# Tuning a minibinder against a copper chaperone

The target is a copper chaperone from Acetobacteraceae.

Target sequence: MIRFHIPNMTCGGCAKGVAATIRDADPQAEAQVDLEKREVTVERASLDAVALAEHLLRDGWHAERLGG

Starting minibinder: SEEELRRAYEEMERELRSPRARERFRRFYEEMSREVEREVRRVEARGGEEAEREIEEIYASAYNAMRRIFRELIREELQ

A model of the two together, with the target as the first chain:
């Protein structure tokens, strides 16, 4: 399980955009968003956290890895 | 701004060929626009030195989301 804080995920539309980025990068992964905390949890990822973060950043999402 | 976001929506919507894709994009935009309005009003009510920057960030993120969803819909049309 990989977690990110995304400060610019400011609304439900943004959450859908983040999910779309993850789905495109890692089709088997499942994204769960906590909009109040602006966090996304990615389960069943085939990509590692560095790669997922790179995809999020390339699409304009300011992802910061959580949980060490 | 709200005007800039609406203009971008209109330009993107015209580029979609499929009535289904246009309808999905319209529904996405309408719901997101309402969410953006609520967030902007919340920030305005709170006020403070950073309110203007926060509002700009809300709109920038909304544009980014719209662009990402648009790209997904365009890709689906090409299949």

All structures and binding outcomes here are a computer model's predictions, not measurements.

## 1. Ser61Ala

Ser61, on the binder's third helix, hydrogen-bonds to the backbone of target Asn8. The Ser61Ala substitution is predicted to leave affinity essentially unaltered, so the starting design remains the incumbent, the best so far.

Alanine cannot make that bond but still rests against Asn8, and binder Ile58 gains contact with target Thr10. Either the bond matters little or the packing offsets its loss.

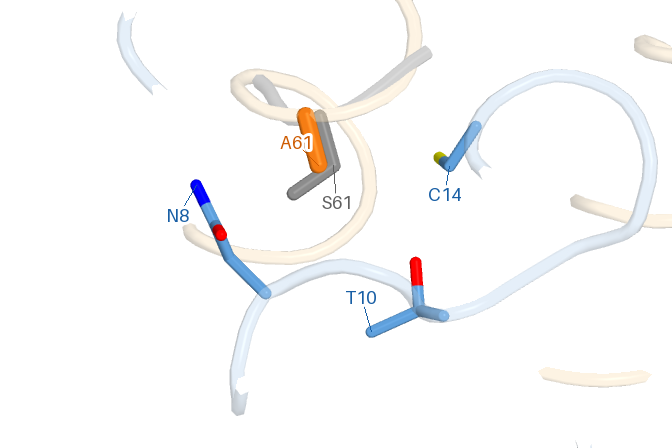
Ser61Ala, with the old side chain in gray, the new one in orange, and target Asn8, Thr10 and Cys14 in blue. Each close-up shows one of several predicted models, with close polar atoms joined by dashes; the text counts only contacts that most of the models share.

## 2. Arg75Gln

Binder Arg75, near the end of helix 3, forms a salt bridge with target Asp24. Arg75Gln improves predicted affinity, and this mutant becomes the incumbent.

The neutral glutamine only grazes Asp24, so the contacts alone do not explain the gain. Binder Arg68 also pairs with that aspartate, and removing one arginine may ease a crowd of positive charges.

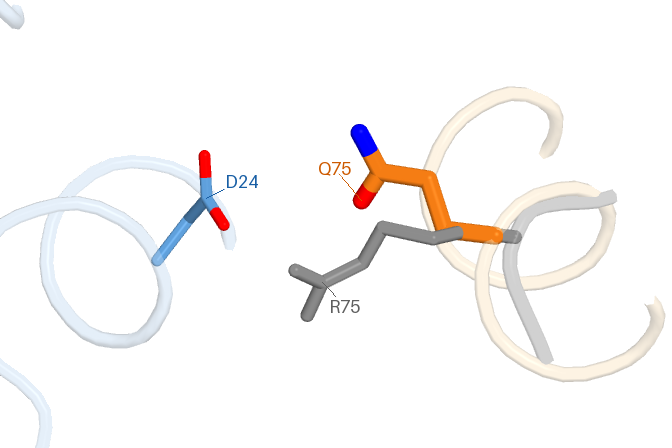
Arg75Gln beside target Asp24.

## 3. Phe70His

Phe70 sits on binder helix 3 with no lasting target contact. If the binder takes on Phe70His, its engagement is predicted to be preserved.

Histidine stays out of the interface too, which probably explains why a more polar ring makes little difference. The incumbent keeps phenylalanine.

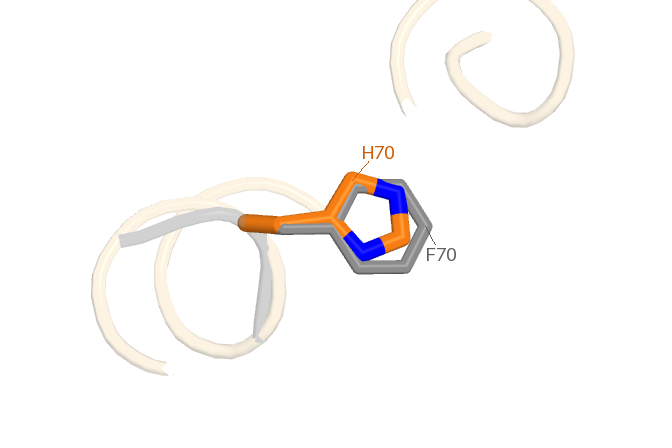
Phe70His, with no target residue close enough to draw.

## 4. Ala21Leu

Ala21, early in binder helix 2, lies outside the interface. The computed call on Ala21Leu is neutral, and the incumbent stands.

Leucine finds no steady partner on the target, so its extra hydrophobic surface apparently adds nothing.

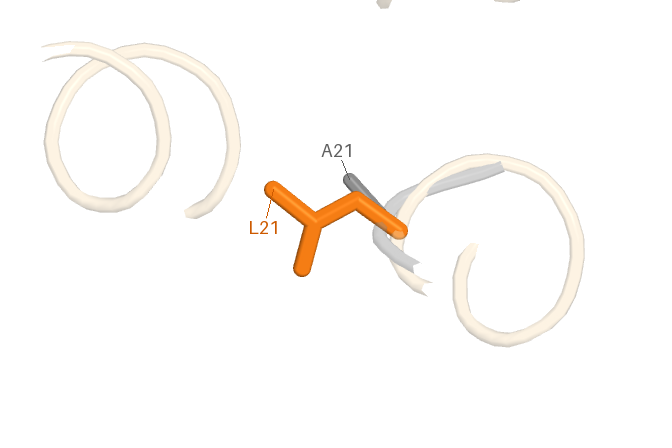
Ala21Leu, with no target residue in drawing range.

## 5. Arg71Lys

Arg71, on binder helix 3, makes a salt bridge with target Asp59. Predicted binding with Arg71Lys holds, which is not enough to replace the incumbent.

Lysine keeps the charge but loses steady contact with the target, and binder Arg68 loses its hydrogen bond to the backbone of target Ala20. Neither interaction seems essential in this design.

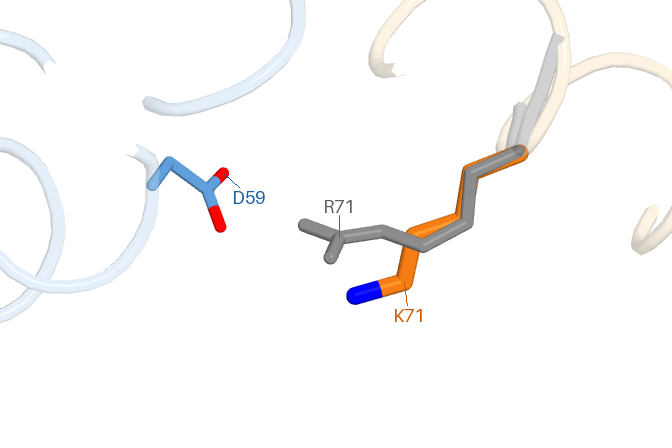
Arg71Lys beside target Asp59.

## 6. Arg68Val

Binder Arg68, on helix 3, lies against target Gly17 and Ala20, hydrogen-bonds to Thr21 and the Ala20 backbone, and forms salt bridges with Asp24 and Asp59. Given Arg68Val, the mutant is expected to surpass the incumbent in binding. It takes over, carrying Arg68Val/Arg75Gln.

Valine gives up the polar bonds but nestles against target Gly17, Ala20 and Asp59. Its binder neighbors gain contacts: Asn64 meets target Gly60, Arg67 bonds to the Asp59 backbone, and Arg71 pairs with Asp24. A compact hydrophobic group probably suits the small glycine and alanine opposite, and it avoids the cost of stripping water from a charge.

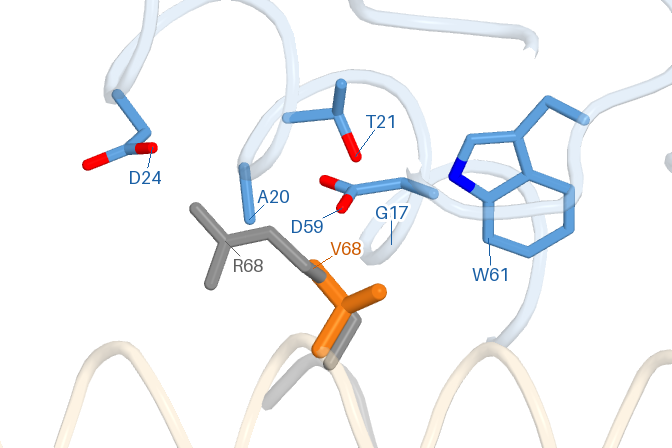
Arg68Val among target Gly17, Ala20, Thr21, Asp24, Asp59 and Trp61.

## 7. Tyr9Phe

Tyr9 belongs to binder helix 1 and makes no sustained target contact. Tyr9Phe does not appreciably alter modelled affinity and is not carried forward.

Phenylalanine also stays clear of the target, so the deleted hydroxyl presumably has no interface role.

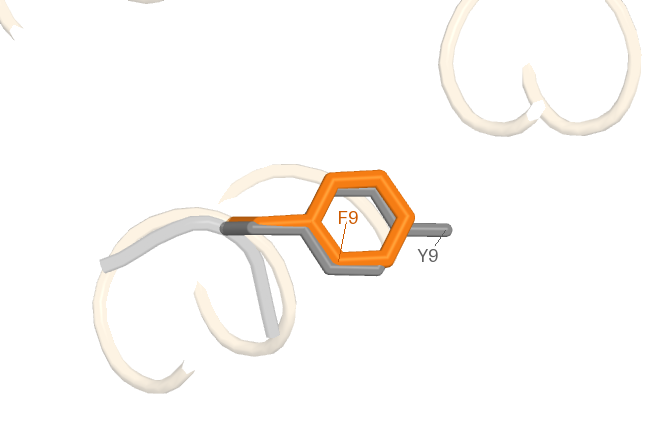
Tyr9Phe, with no target residue near enough to show.

## 8. Ile58Leu

Ile58, on binder helix 3, just brushes target Thr10. Ile58Leu leaves predicted affinity about as it is, and the incumbent stays.

Leucine sits more fully against Thr10, and binder Ile69 picks up target Gly17. These added contacts seem too peripheral or too weak to matter.

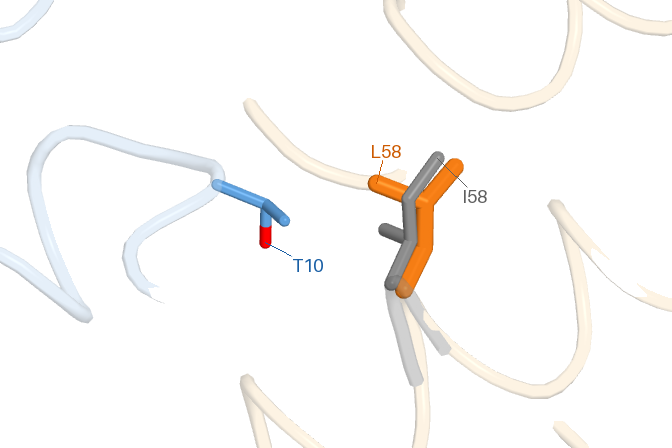
Ile58Leu beside target Thr10.

## 9. Glu3Arg

Glu3, at the start of binder helix 1, has no regular partner on the target. With Glu3Arg, engagement is expected to be preserved, so the incumbent is unchanged.

Arginine finds no partner either, suggesting that this site is too remote for even a charge reversal to register.

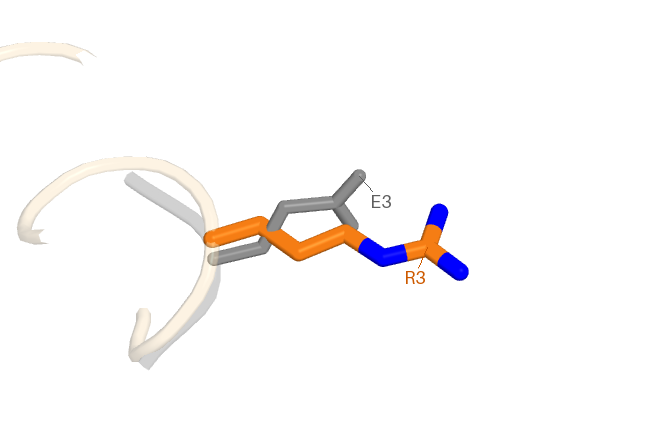
Glu3Arg, with no target residue close enough to appear.

## 10. Glu35Thr

Glu35, on binder helix 2, lies against target Gly12 and hydrogen-bonds to the backbone of Gly12 and Gly13. The predicted effect of Glu35Thr on binding is unfavorable, and glutamate stays.

Threonine only skims target Cys11, Gly12 and Gly13, and a new contact between binder Val36 and Cys11 does not compensate. The two glycines begin a target helix, where exposed backbone NH groups welcome a negative charge. Threonine is neutral and probably too short to cap that helix.

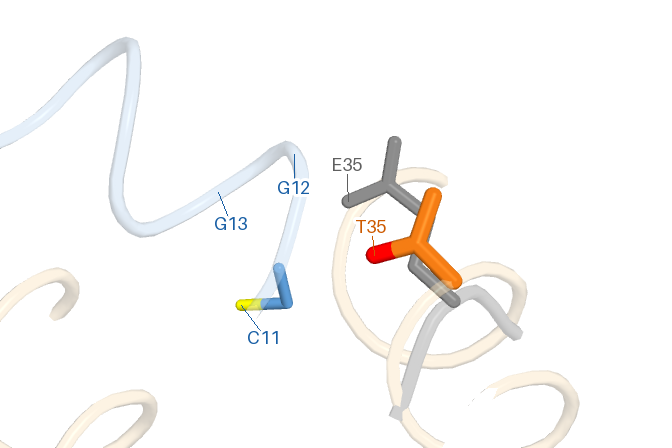
Glu35Thr near target Cys11, Gly12 and Gly13.

## 11. Ser61Tyr

Binder Ser61, hydrogen-bonded to the backbone of target Asn8, now becomes tyrosine. Modelled binding with Ser61Tyr worsens sharply, and the mutant is dropped.

The ring leans on Asn8 without the hydrogen bond, and binder Asn64 loses contact with target Gly60. Since alanine loses the same bond harmlessly, bulk is the likelier cause: tyrosine may prop helix 3 away from the target.

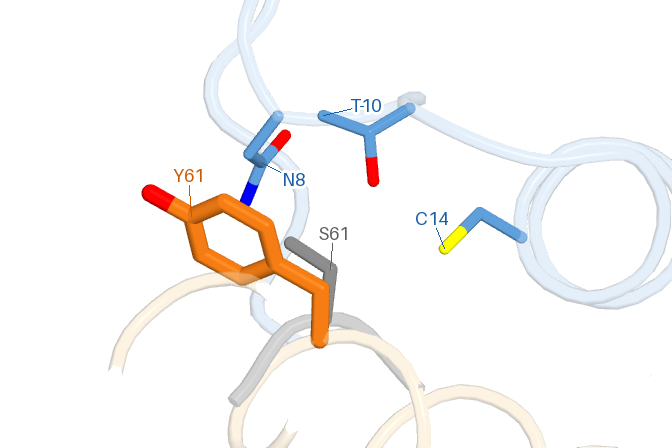
Ser61Tyr near target Asn8, Thr10 and Cys14.

## 12. Ala65Leu

Ala65, on binder helix 3, tucks against target Cys14 and Trp61. Given Ala65Leu, the mutant is expected to fall far short of the incumbent in binding.

No reliable bound arrangement emerges, so there are no new contacts to read. Most likely the space beside the tryptophan fits a methyl group but cannot hold leucine.

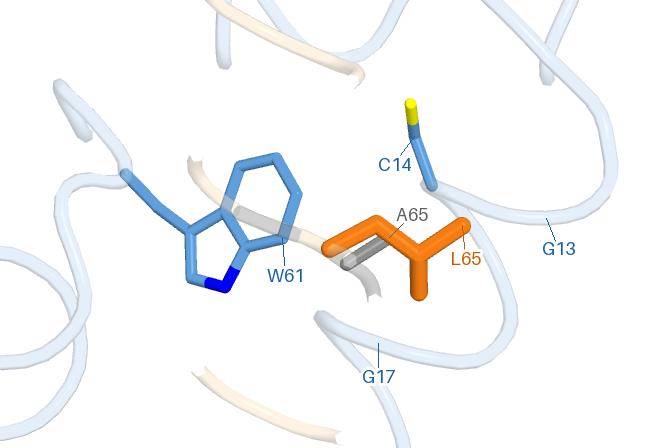
Ala65Leu with target Gly13, Cys14, Gly17 and Trp61.

## 13. Arg67Tyr

Arg67, on binder helix 3, hydrogen-bonds to the backbone of target Asp59. The Arg67Tyr substitution makes little difference to predicted affinity, and arginine is retained.

Tyrosine makes no lasting target contact, which suggests that the hydrogen bond is dispensable.

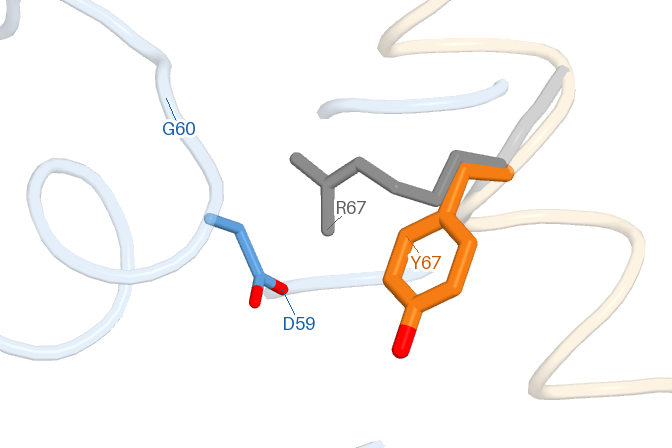
Arg67Tyr near target Asp59 and Gly60.

## 14. Glu35Arg

Binder Glu35, which bonds to the backbone of target Gly12 and Gly13, now has its charge reversed. Glu35Arg greatly weakens predicted affinity, and the incumbent stands.

The binder shifts, with the new arginine bonding to the backbone of target Arg58 instead. Binder Phe28, Asn64 and Val68 lose their contacts with target Gly13, Gly60 and Gly17, respectively. Like threonine, arginine lacks a carboxylate, and its positive charge probably suits the start of the target helix even less.

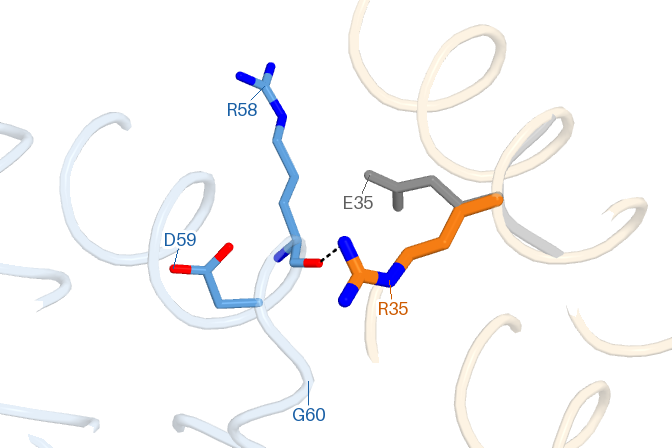
Glu35Arg, with the old binder laid onto the new pose, near target Arg58, Asp59 and Gly60.

## 15. Asn64Leu

Asn64, on binder helix 3, hydrogen-bonds to the backbone of target Asp59 and rests against Gly60 and Trp61. If the binder takes on Asn64Leu, its engagement is predicted to stay about the same. The incumbent keeps asparagine.

Leucine loses the bond but still covers Gly60 and Trp61. Filling this space may matter more than polarity.

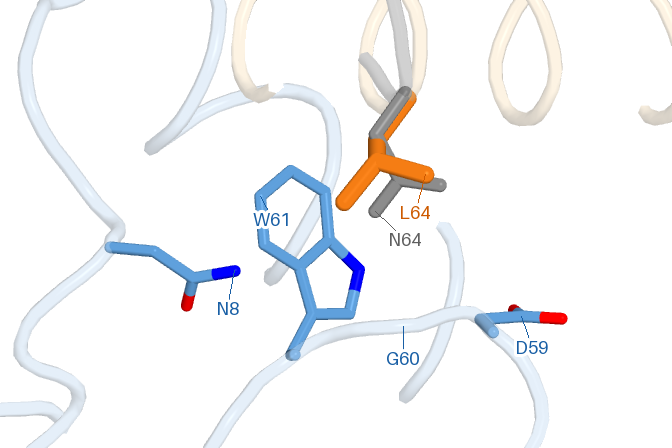
Asn64Leu among target Asn8, Asp59, Gly60 and Trp61.

## 16. Val68His

Binder Val68 fits against target Gly17, Ala20 and Asp59. The computed call on Val68His is strongly unfavorable, so valine stays.

The mutant cannot be placed on the target with confidence. Size alone is an unlikely explanation, because the longer arginine does dock here. Arginine can bend its charged tip toward polar partners, whereas histidine holds a rigid polar ring near the backbone, where room is probably scarce.

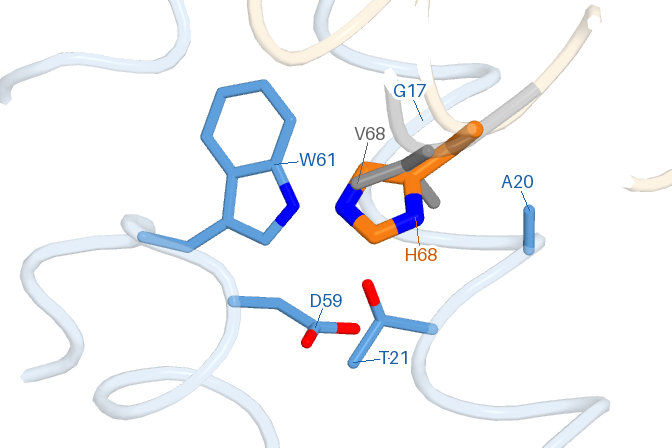
Val68His with target Gly17, Ala20, Thr21, Asp59 and Trp61.

## 17. Arg67Pro

Binder Arg67, bonded to the backbone of target Asp59, now becomes proline. Predicted binding with Arg67Pro worsens severely, and the substitution is discarded.

No dependable complex is obtained. Tyrosine gives up the same bond without penalty, so the likely trouble is the backbone: proline lacks the NH that a helix needs and may kink helix 3 amid its contact residues.

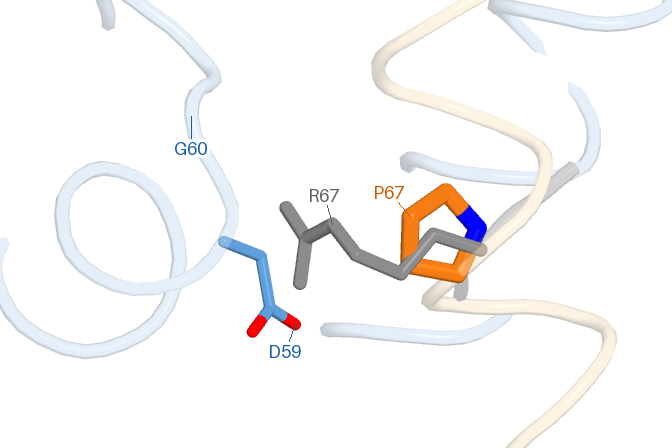
Arg67Pro with target Asp59 and Gly60.

## 18. Ala62Ile

Ala62, on binder helix 3, makes only glancing contact with target Cys14. Given Ala62Ile, the mutant is expected to fall short of the incumbent in binding, and it is not kept.

Isoleucine presses against target Cys11 and Cys14, but binder Met32 loses contact with target Gly13. The branched side chain may act as a wedge, gaining local contact at the expense of helix 2.

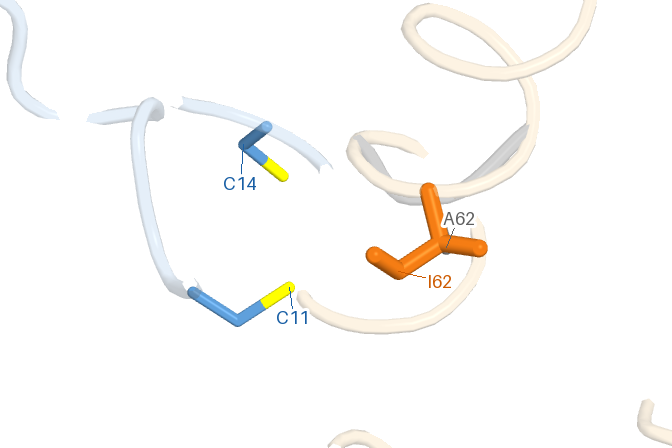
Ala62Ile beside target Cys11 and Cys14.

## What this target wants from a binder

The best design overall is mutant 6, Arg68Val/Arg75Gln. It has a confidently modelled interface and is predicted to bind far better than the starting design.

Final sequence: SEEELRRAYEEMERELRSPRARERFRRFYEEMSREVEREVRRVEARGGEEAEREIEEIYASAYNAMRVIFRELIQEELQ

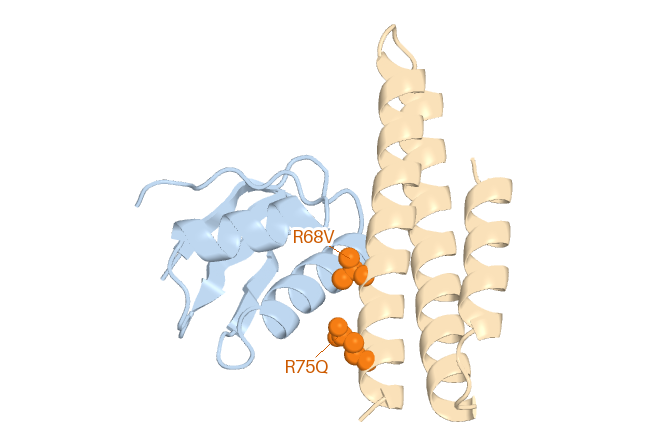
The final complex, with the target in pale blue, the binder in pale orange, and the substituted Val68 and Gln75 side chains as orange spheres.

On binder helix 2, the predictions favor glutamate at position 35, where it can cap the backbone of target Gly12 and Gly13. Threonine fares worse and arginine far worse. Nearby, binder Phe28 and Met32 cover target Gly13, while binder Phe28, Glu31 and, from helix 3, Ile69 meet target Lys16. Binder Glu72 pairs with target Arg23. These supporting positions are not varied, so their preferences remain open.

Along helix 3, the predictions favor compact side chains facing the target: serine or alanine at 61, alanine at 62 and 65, and valine at 68. Position 64 accepts asparagine or leucine over target Gly60 and Trp61, and neutral glutamine is preferred to arginine at 75. The hydrogen bonds from binder positions 61, 64 and 67 each look dispensable. So does the salt bridge from binder Arg71 to target Asp59, though that test comes before Arg71 also pairs with Asp24.

The models disfavor bulk at binder positions 61, 62 and 65, histidine at 68, and proline within the contact helix, while the substitutions away from the interface make little difference. Overall, they favor a close fit of small side chains and a well-placed carboxylate over simply having more contacts.